Minibinder variants against EthD

The target was the ethyl tert-butyl ether degradation protein EthD from a Rhodospirillaceae bacterium.

Target sequence: MTACLIVRAKVDPTRKNEFDVWYQKEHLPDAFNSLGATSAKRGWSLEEPNTHVAIYEFSSISEATIATNSQGISDLIIEFDKHWDGFVTRTREVINLTHSM

Starting binder sequence: QPRSLRAEIRIARQLIAFYRRLLRRLAAGPDTPAQRRAYAGYERRYRRELRELAALRREARRRYRFFR

Predicted structure:
């Protein structure tokens, strides 16, 4: 069984394009490497305006638990907040992927 | 609200530590061309943050003398 971390971010529309470029160039790679994810994907919600979604997969629930309780999460929060404090709000959720096809 | 100079120094130190941890993690992993490229990229960002920290510290010293 695998697991994923989902990060949803509501982004101030005045800075959305800057956020998009930054996330692609720096933050997604940093998170992929720092968390030890097996994959990392990101995109924009088609339903909620200005809502960015990043999805990180892990090889096991144990690996996801280690990653989300690690210094790696703390480091990524610092990197994120340096640029976006006051412009972005976000939530995080860890999901047990119990069935795949 | 602009951050204070002290806060900027603190953030720079934290990012230096972050990039150092990433460099260690990549060095402990598989030796692949992708790993080597990522490592080189973080070395450059690490060095950039060291220069930024040095600049911030010089500015802090100038302000301390000015406000004595």
């Amino acid at each position: 069984m695998t697991a994923c971390l989902i990060v949803r971010a509501k982004v101030d529309p005045t800075r959305k394009n800057e956020f998009d470029v930054w996330y692609q160039k720096e933050h997604l790679p940093d998170a992929f490497n720092s968390l030890g994810a097996t994959s990392a994907k990101r995109g924009w919600s088609l339903e909620e305006p200005n809502t960015h979604v990043a999805i990180y997969e892990f090889s096991s629930i144990s690996e996801a638990t280690i990653a989300t309780n690690s210094q790696g999460i703390s480091d990524l929060i610092i990197e994120f907040d340096k640029h976006w404090d006051g412009f972005v709000t976000r939530t995080r959720e860890v999901i047990n992927l119990t069935h795949s096809m | 609200q602009p951050r204070s100079l002290r806060a900027e120094i603190r953030i720079a130190r934290q990012l230096i530590a972050f990039y150092r941890r990433l460099l260690r993690r990549l060095a402990a992993g598989p030796d692949t061309p992708a790993q080597r490229r990522a490592y080189a990229g973080y070395e450059r960002r690490y060095r950039r943050e060291l220069r930024e920290l040095a600049a911030l510290r010089r500015e802090a010293r100038r302000r301390y003398r000015f406000f004595r």

Nothing was measured experimentally; all structures and binding effects were computational predictions.

The first variant carried Y19F, and the prediction was that it strengthened binding. Tyr19, in the binder's first helix, had only grazed target Glu79, and Phe19 did the same. Removing a hydroxyl may have made the ring easier to bury, but the contacts did not explain the gain. This variant became the working design.

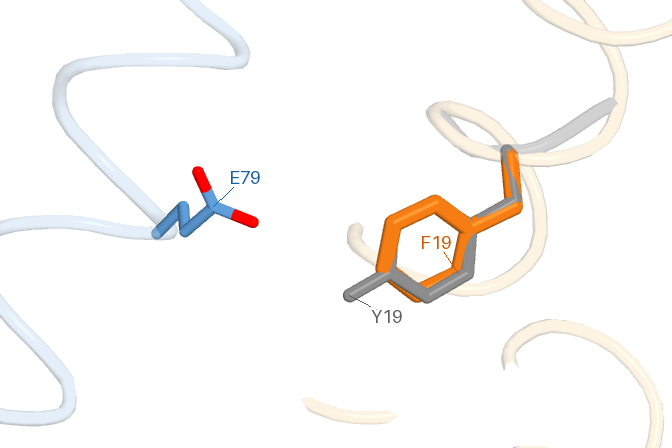
Y19F beside target Glu79, with the old side chain in gray, the new one in orange and the target in blue. In every panel, a dashed line is a polar contact in that particular model; the text follows the consensus of the predictions, so the two can differ.

Together, L22M, R25K and D31G greatly reduced predicted affinity and were dropped. In the first helix, Met22 lay against target Asn33 and Ser34 as leucine had, and Lys25 kept arginine's hydrogen bond to the Asn33 backbone. Binder loop position 31 had no lasting target contact either way. Elsewhere, binder Tyr42 lost its hydrogen bond to Asn33, binder Phe18 traded target Leu76 for Asp30, and binder Leu15 picked up target Ile78. The lost contacts may have mattered, but no single mutation could be blamed.

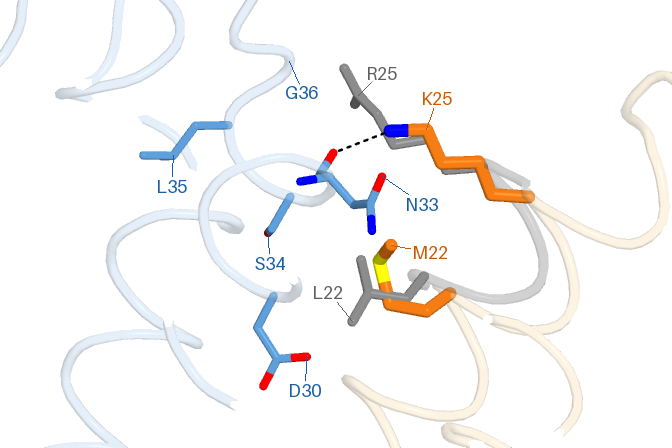
L22M and R25K near target Asp30, Asn33 and Ser34.

The computed binding call for L22F, L26K and R45W was a loss, so the working design stood. Binder Leu22 and Leu26 had sat by target Asn33, while Arg45, in the second helix, had formed salt bridges with target Glu26, Asp30 and Glu79. The variant settled in a different position, with Phe22 on target Thr89, Lys26 paired with target Asp85, and Trp45 against target Lys10 through Pro13 and Phe87. Removing the positive charge that faced the acidic cluster plausibly helped dislodge it.

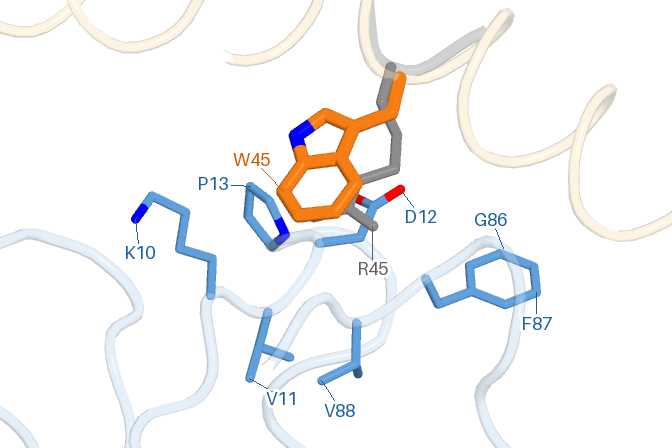
R45W with target Lys10 through Pro13 and Phe87, the old binder superimposed on the new pose.

Carrying Q14N, Y42I and R45I, the binder was predicted to be severely impaired relative to the working design, and was set aside. Its Gln14 had rested on target Ile78, its Tyr42 had hydrogen-bonded to target Asp30 and Asn33, and its Arg45 had engaged the acidic cluster. The variant could not be placed reliably, leaving its contacts unknown. An isoleucine side chain offers neither charge nor hydrogen bonds, so it probably suited this polar patch poorly.

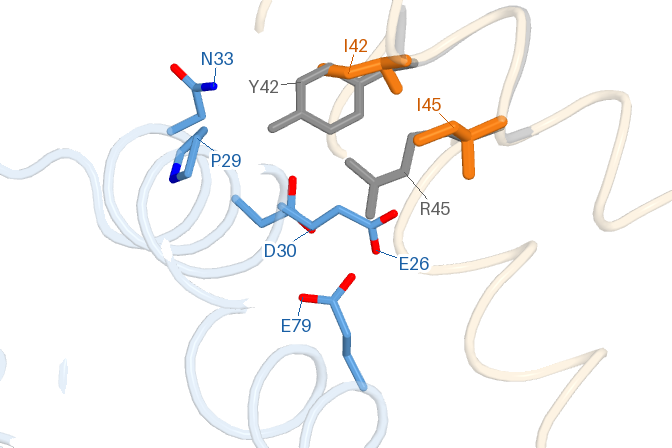
Y42I and R45I overlaid on the earlier pose, near target Glu26, Asp30, Asn33 and Glu79.

The predictions placed R3Q, I11K and F19Y far below the working design, and none was kept. Binder Arg3 had reached from a loop to hydrogen-bond with the backbone of target Asp81 and Lys82, and both it and binder Ile11 had leaned on Lys82. No dependable complex emerged. Lysine at position 11 may have repelled Lys82, and the shorter Gln3 may have missed the backbone. F19Y also reversed the earlier gain near target Glu79.

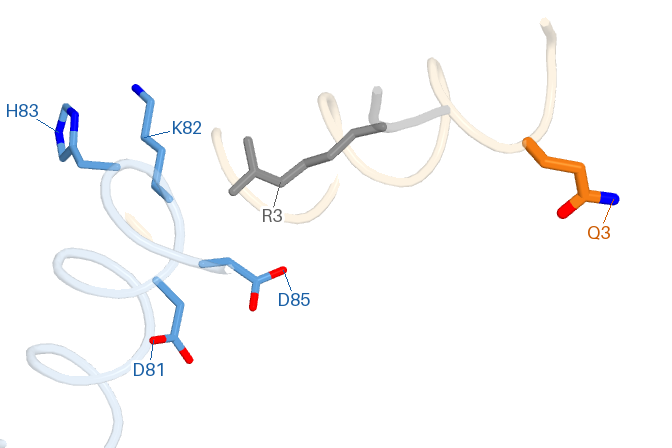
R3Q overlaid on the earlier pose, near target Asp81, Lys82, His83 and Asp85.

The expectation from modelling was that L15N, L22I and Y42M weakened binding sharply, and they were discarded. Binder Leu15 had lain against target Glu79 and Lys82, binder Leu22 against Asn33 and Ser34, and binder Tyr42 had bonded to Asp30 and Asn33. The new arrangement was uncertain. Likely costs included losing leucine's cover over the carbon stems of the charged side chains and losing the tyrosine hydroxyl, though neither was tested separately.

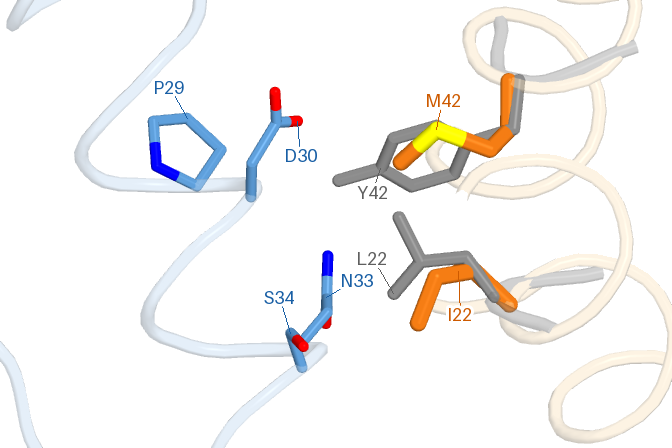
L22I and Y42M overlaid on the earlier pose, near target Pro29, Asp30, Asn33 and Ser34.

The I11Y, L15Y and F18K mutations cut predicted affinity steeply and went no further. All lay along the first helix, where Ile11 had met target Lys82, Leu15 had met target Glu79 and Lys82, and Phe18 had nestled among target Ser34, Asp75, Leu76 and Glu79. No trustworthy binding mode was found. Despite the nearby acids, lysine may have been a poor substitute for a broad nonpolar ring, and the tyrosines may have crowded the target helix.

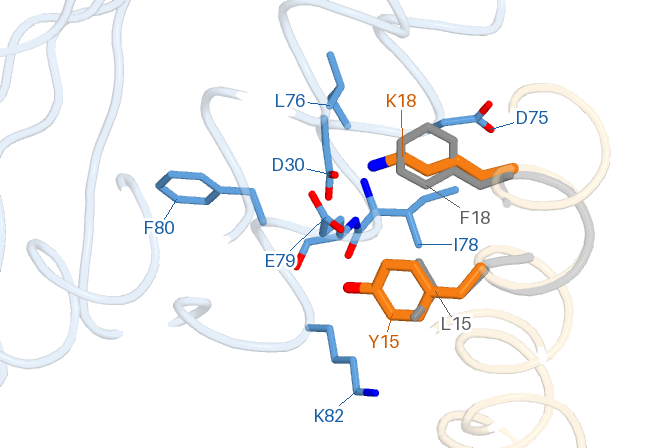
F18K and L15Y overlaid on the earlier pose, near target Asp75, Leu76, Glu79 and Lys82.

For Q14E, F19Y and L26D, the predicted result was a large loss, leaving the working design as it was. Binder Gln14 had contacted target Ile78, while binder Phe19 and Leu26 had only brushed target Glu79 and Asn33, respectively. The variant's position was too uncertain to read contacts from. Adding carboxylates opposite an already acidic surface could have caused repulsion, on top of restoring the less favored Tyr19.

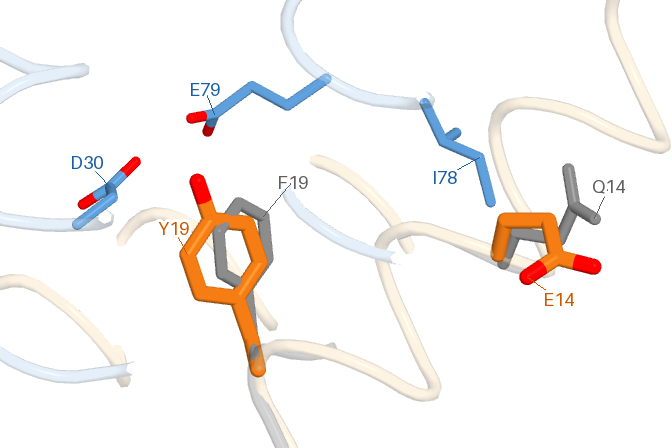
F19Y and Q14E overlaid on the earlier pose, near target Asp30, Ile78 and Glu79.

With Y64G, the binder was essentially unchanged in predicted binding. Position 64, late in its second helix, made no persistent contact with the target as either tyrosine or glycine, which probably explained why the ring was dispensable. The mutation was not carried forward.

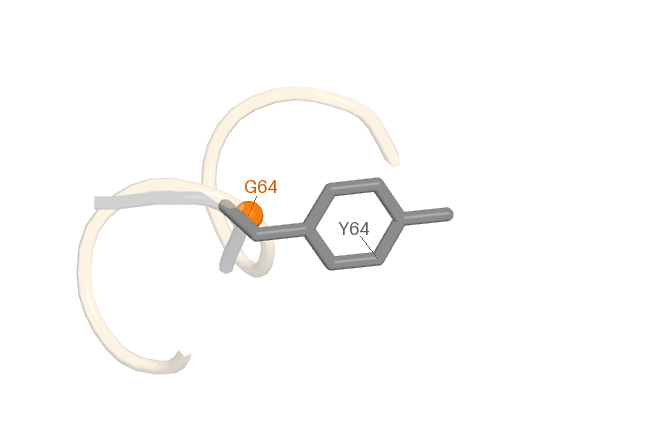
Y64G, with no target residue close enough to be drawn.

Modelling put F67V about level with the working design. Neither phenylalanine nor valine at this end of the binder's second helix engaged the target consistently, so side-chain size there seemed to matter little. Phe67 was retained.

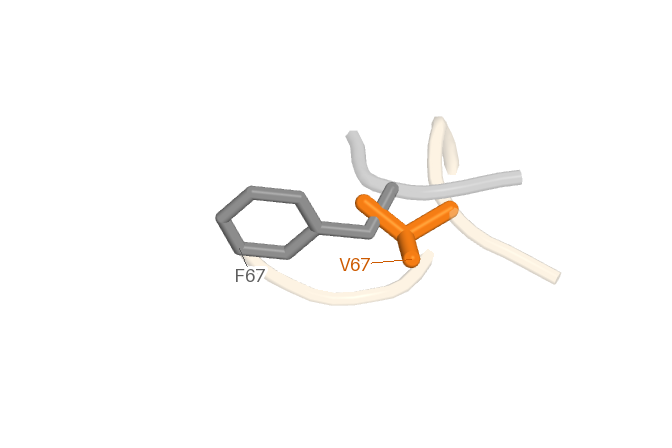
F67V, with no target residue near enough to show.

The prediction for F18N was much weaker binding, and Phe18 stayed. Its ring had spanned target Ser34, Asp75, Leu76 and Glu79, whereas Asn18 offered only a hydrogen bond to Asp75. The binder shifted: its Gln14 left target Ile78, and its Arg21 lost both target Gln71 and a salt bridge to Asp75. New contacts from binder Arg3, Leu15 and Phe19 to target Asp85, Ile78 and Asp75, respectively, did not compensate. Since the mutation came alone, it was good evidence that the ring's bulk helped seat the first helix, even among mostly polar neighbors.

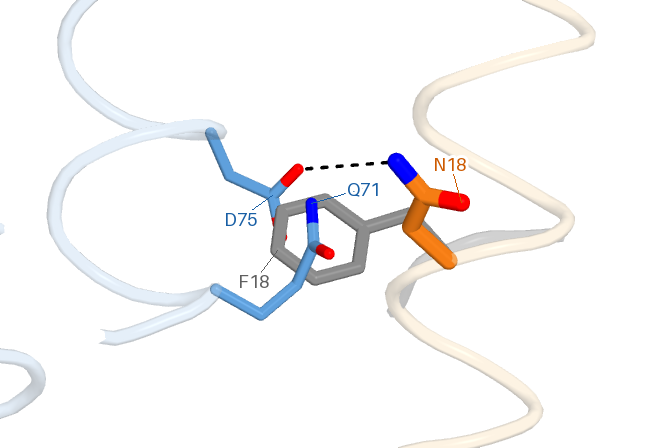
F18N with target Gln71 and Asp75, the old binder superimposed on the new pose.

The R25K, L26F and G41N mutations enhanced predicted affinity, and all three joined Y19F in the working design. Binder Lys25 preserved the hydrogen bond to the backbone of target Asn33, and binder Phe26 rested against Asn33, which leucine had scarcely reached. Position 41, in the second helix, had no stable target contact before or after. Binder Leu15 gained target Ile78, while binder Phe18 and Leu22 drew away from target Ser34. Fuller coverage of the Asn33 amide by a flat ring was a plausible reason for the gain, but the mutations' contributions were not separated.

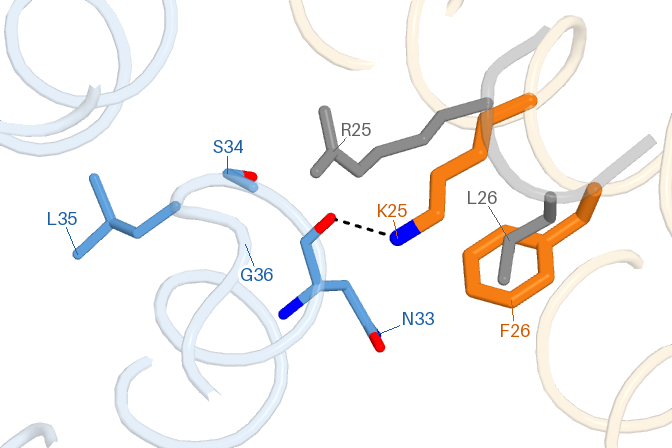
R25K and L26F beside target Asn33, Ser34, Leu35 and Gly36.

The computed call for L15Y, R21K and K25Y was a heavy loss against the new working design, and they were rejected. Binder Leu15 had fitted among target Ile78, Glu79 and Lys82, binder Arg21 had touched Gln71 and paired with Asp75, and binder Lys25 had bonded to the Asn33 backbone. The variant had no well-defined placement. Tyrosine may have been too bulky at 15 or poorly aimed at 25, and Lys21 kept the charge without arginine's reach.

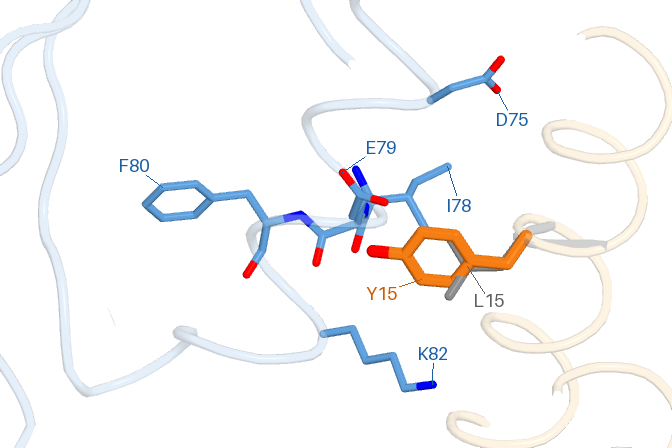
L15Y overlaid on the earlier pose, near target Ile78, Glu79 and Lys82.

Bearing L22M, L23M and Q35N, the binder was strongly impaired in predicted binding, so the working design was kept. Of the replaced residues, only Leu22 had held a regular target contact, with Asn33; Leu23 in the first helix and Gln35 in the second had none. The new complex could not be modelled with confidence, and the contacts did not explain so large a drop. Both variants containing the more flexible Met22 fared badly, but each had other mutations.

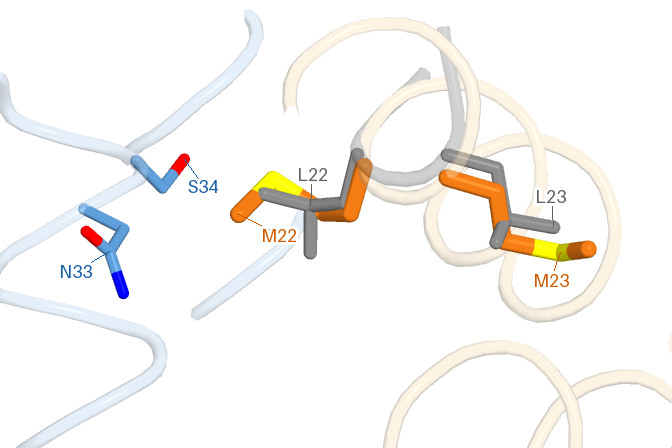
L22M and L23M near target Asn33 and Ser34.

F26Y came out below the working design in the predictions and was not adopted. Binder Tyr26 lay against target Asn33 as phenylalanine had, and added a hydrogen bond to it. The contacts alone therefore did not account for the loss. Possibly the new bond failed to repay the cost of stripping water from the hydroxyl.

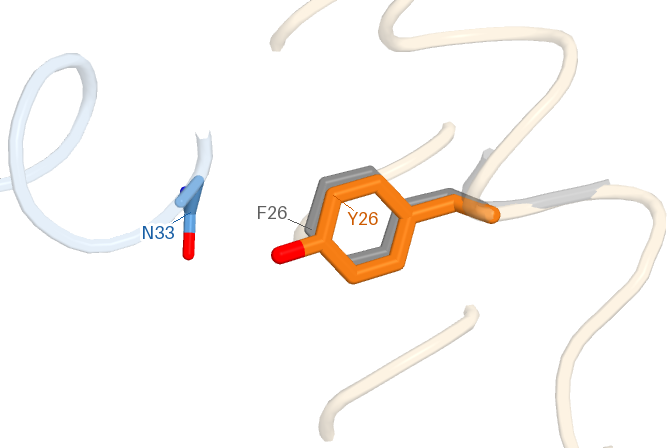
F26Y beside target Asn33.

L15N, F18H and F19N were predicted to weaken binding greatly and were left out. Binder Leu15 had covered target Ile78, Glu79 and Lys82, binder Phe18 had covered Asp75, Leu76 and Glu79, and binder Phe19 had skimmed Asp30 and Glu79. No reliable bound structure resulted. Making all three polar probably removed much of the nonpolar face on which the first helix rested.

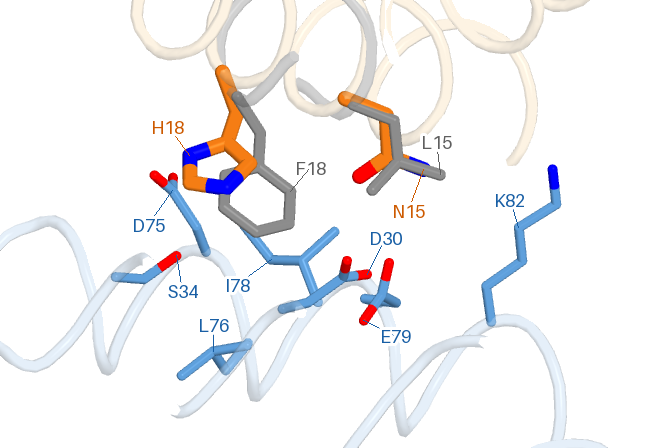
F18H and L15N overlaid on the earlier pose, near target Asp75, Leu76, Ile78, Glu79 and Lys82.

The best design overall carried Y19F, R25K, L26F and G41N. Its predicted binding was far better than that of the starting binder, and its interface was modelled with confidence. It also showed a salt bridge, absent at the start, between binder Arg48 and target Glu26.

Final binder sequence: QPRSLRAEIRIARQLIAFFRRLLRKFAAGPDTPAQRRAYANYERRYRRELRELAALRREARRRYRFFR

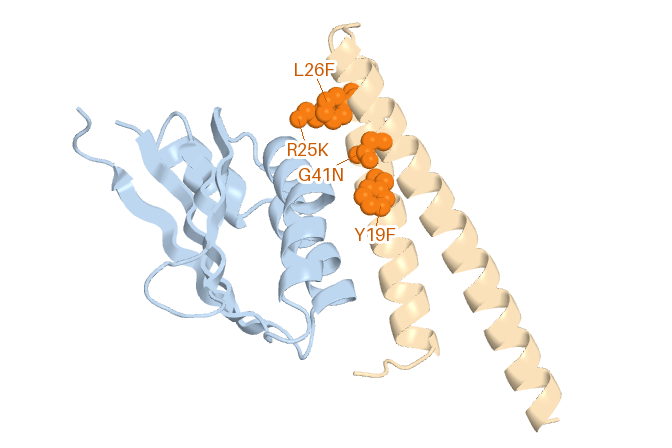
The whole final complex, with the target in pale blue, the binder in pale orange and the side chains changed by Y19F, R25K, L26F and G41N as orange spheres.

Taken together, the predictions favored a nonpolar face on the binder's first helix, with Ile11, Leu15 and Phe18 against the target stretch from Asp75 to Lys82, flanked by binder Gln14 on Ile78. Further along the binder, they favored Leu22 and Phe26 against target Asn33, with a donor such as Lys25 for its backbone. The firmest evidence came from single mutations, in which phenylalanine beat asparagine at 18 by a wide margin and beat tyrosine at both 19 and 26.

Around that face, the favored designs matched the target's charges and polar groups. Binder Arg21 met target Asp75, binder Arg45 and Arg48 met the acidic patch around Glu26, and binder Glu49 met Lys82. Binder Tyr42 hydrogen-bonded to target Asp30 and Asn33, and binder Arg3 to the backbone of Asp81 and Lys82. These roles were less certain, resting on modelled contacts and, at most, combined mutations. The predictions disfavored variants that made the nonpolar face polar, put tyrosine at 15 or methionine at 22, added acids at 14 and 26, or replaced Tyr42 or Arg45 with nonpolar residues. The changes tried at 64 and 67 made little predicted difference.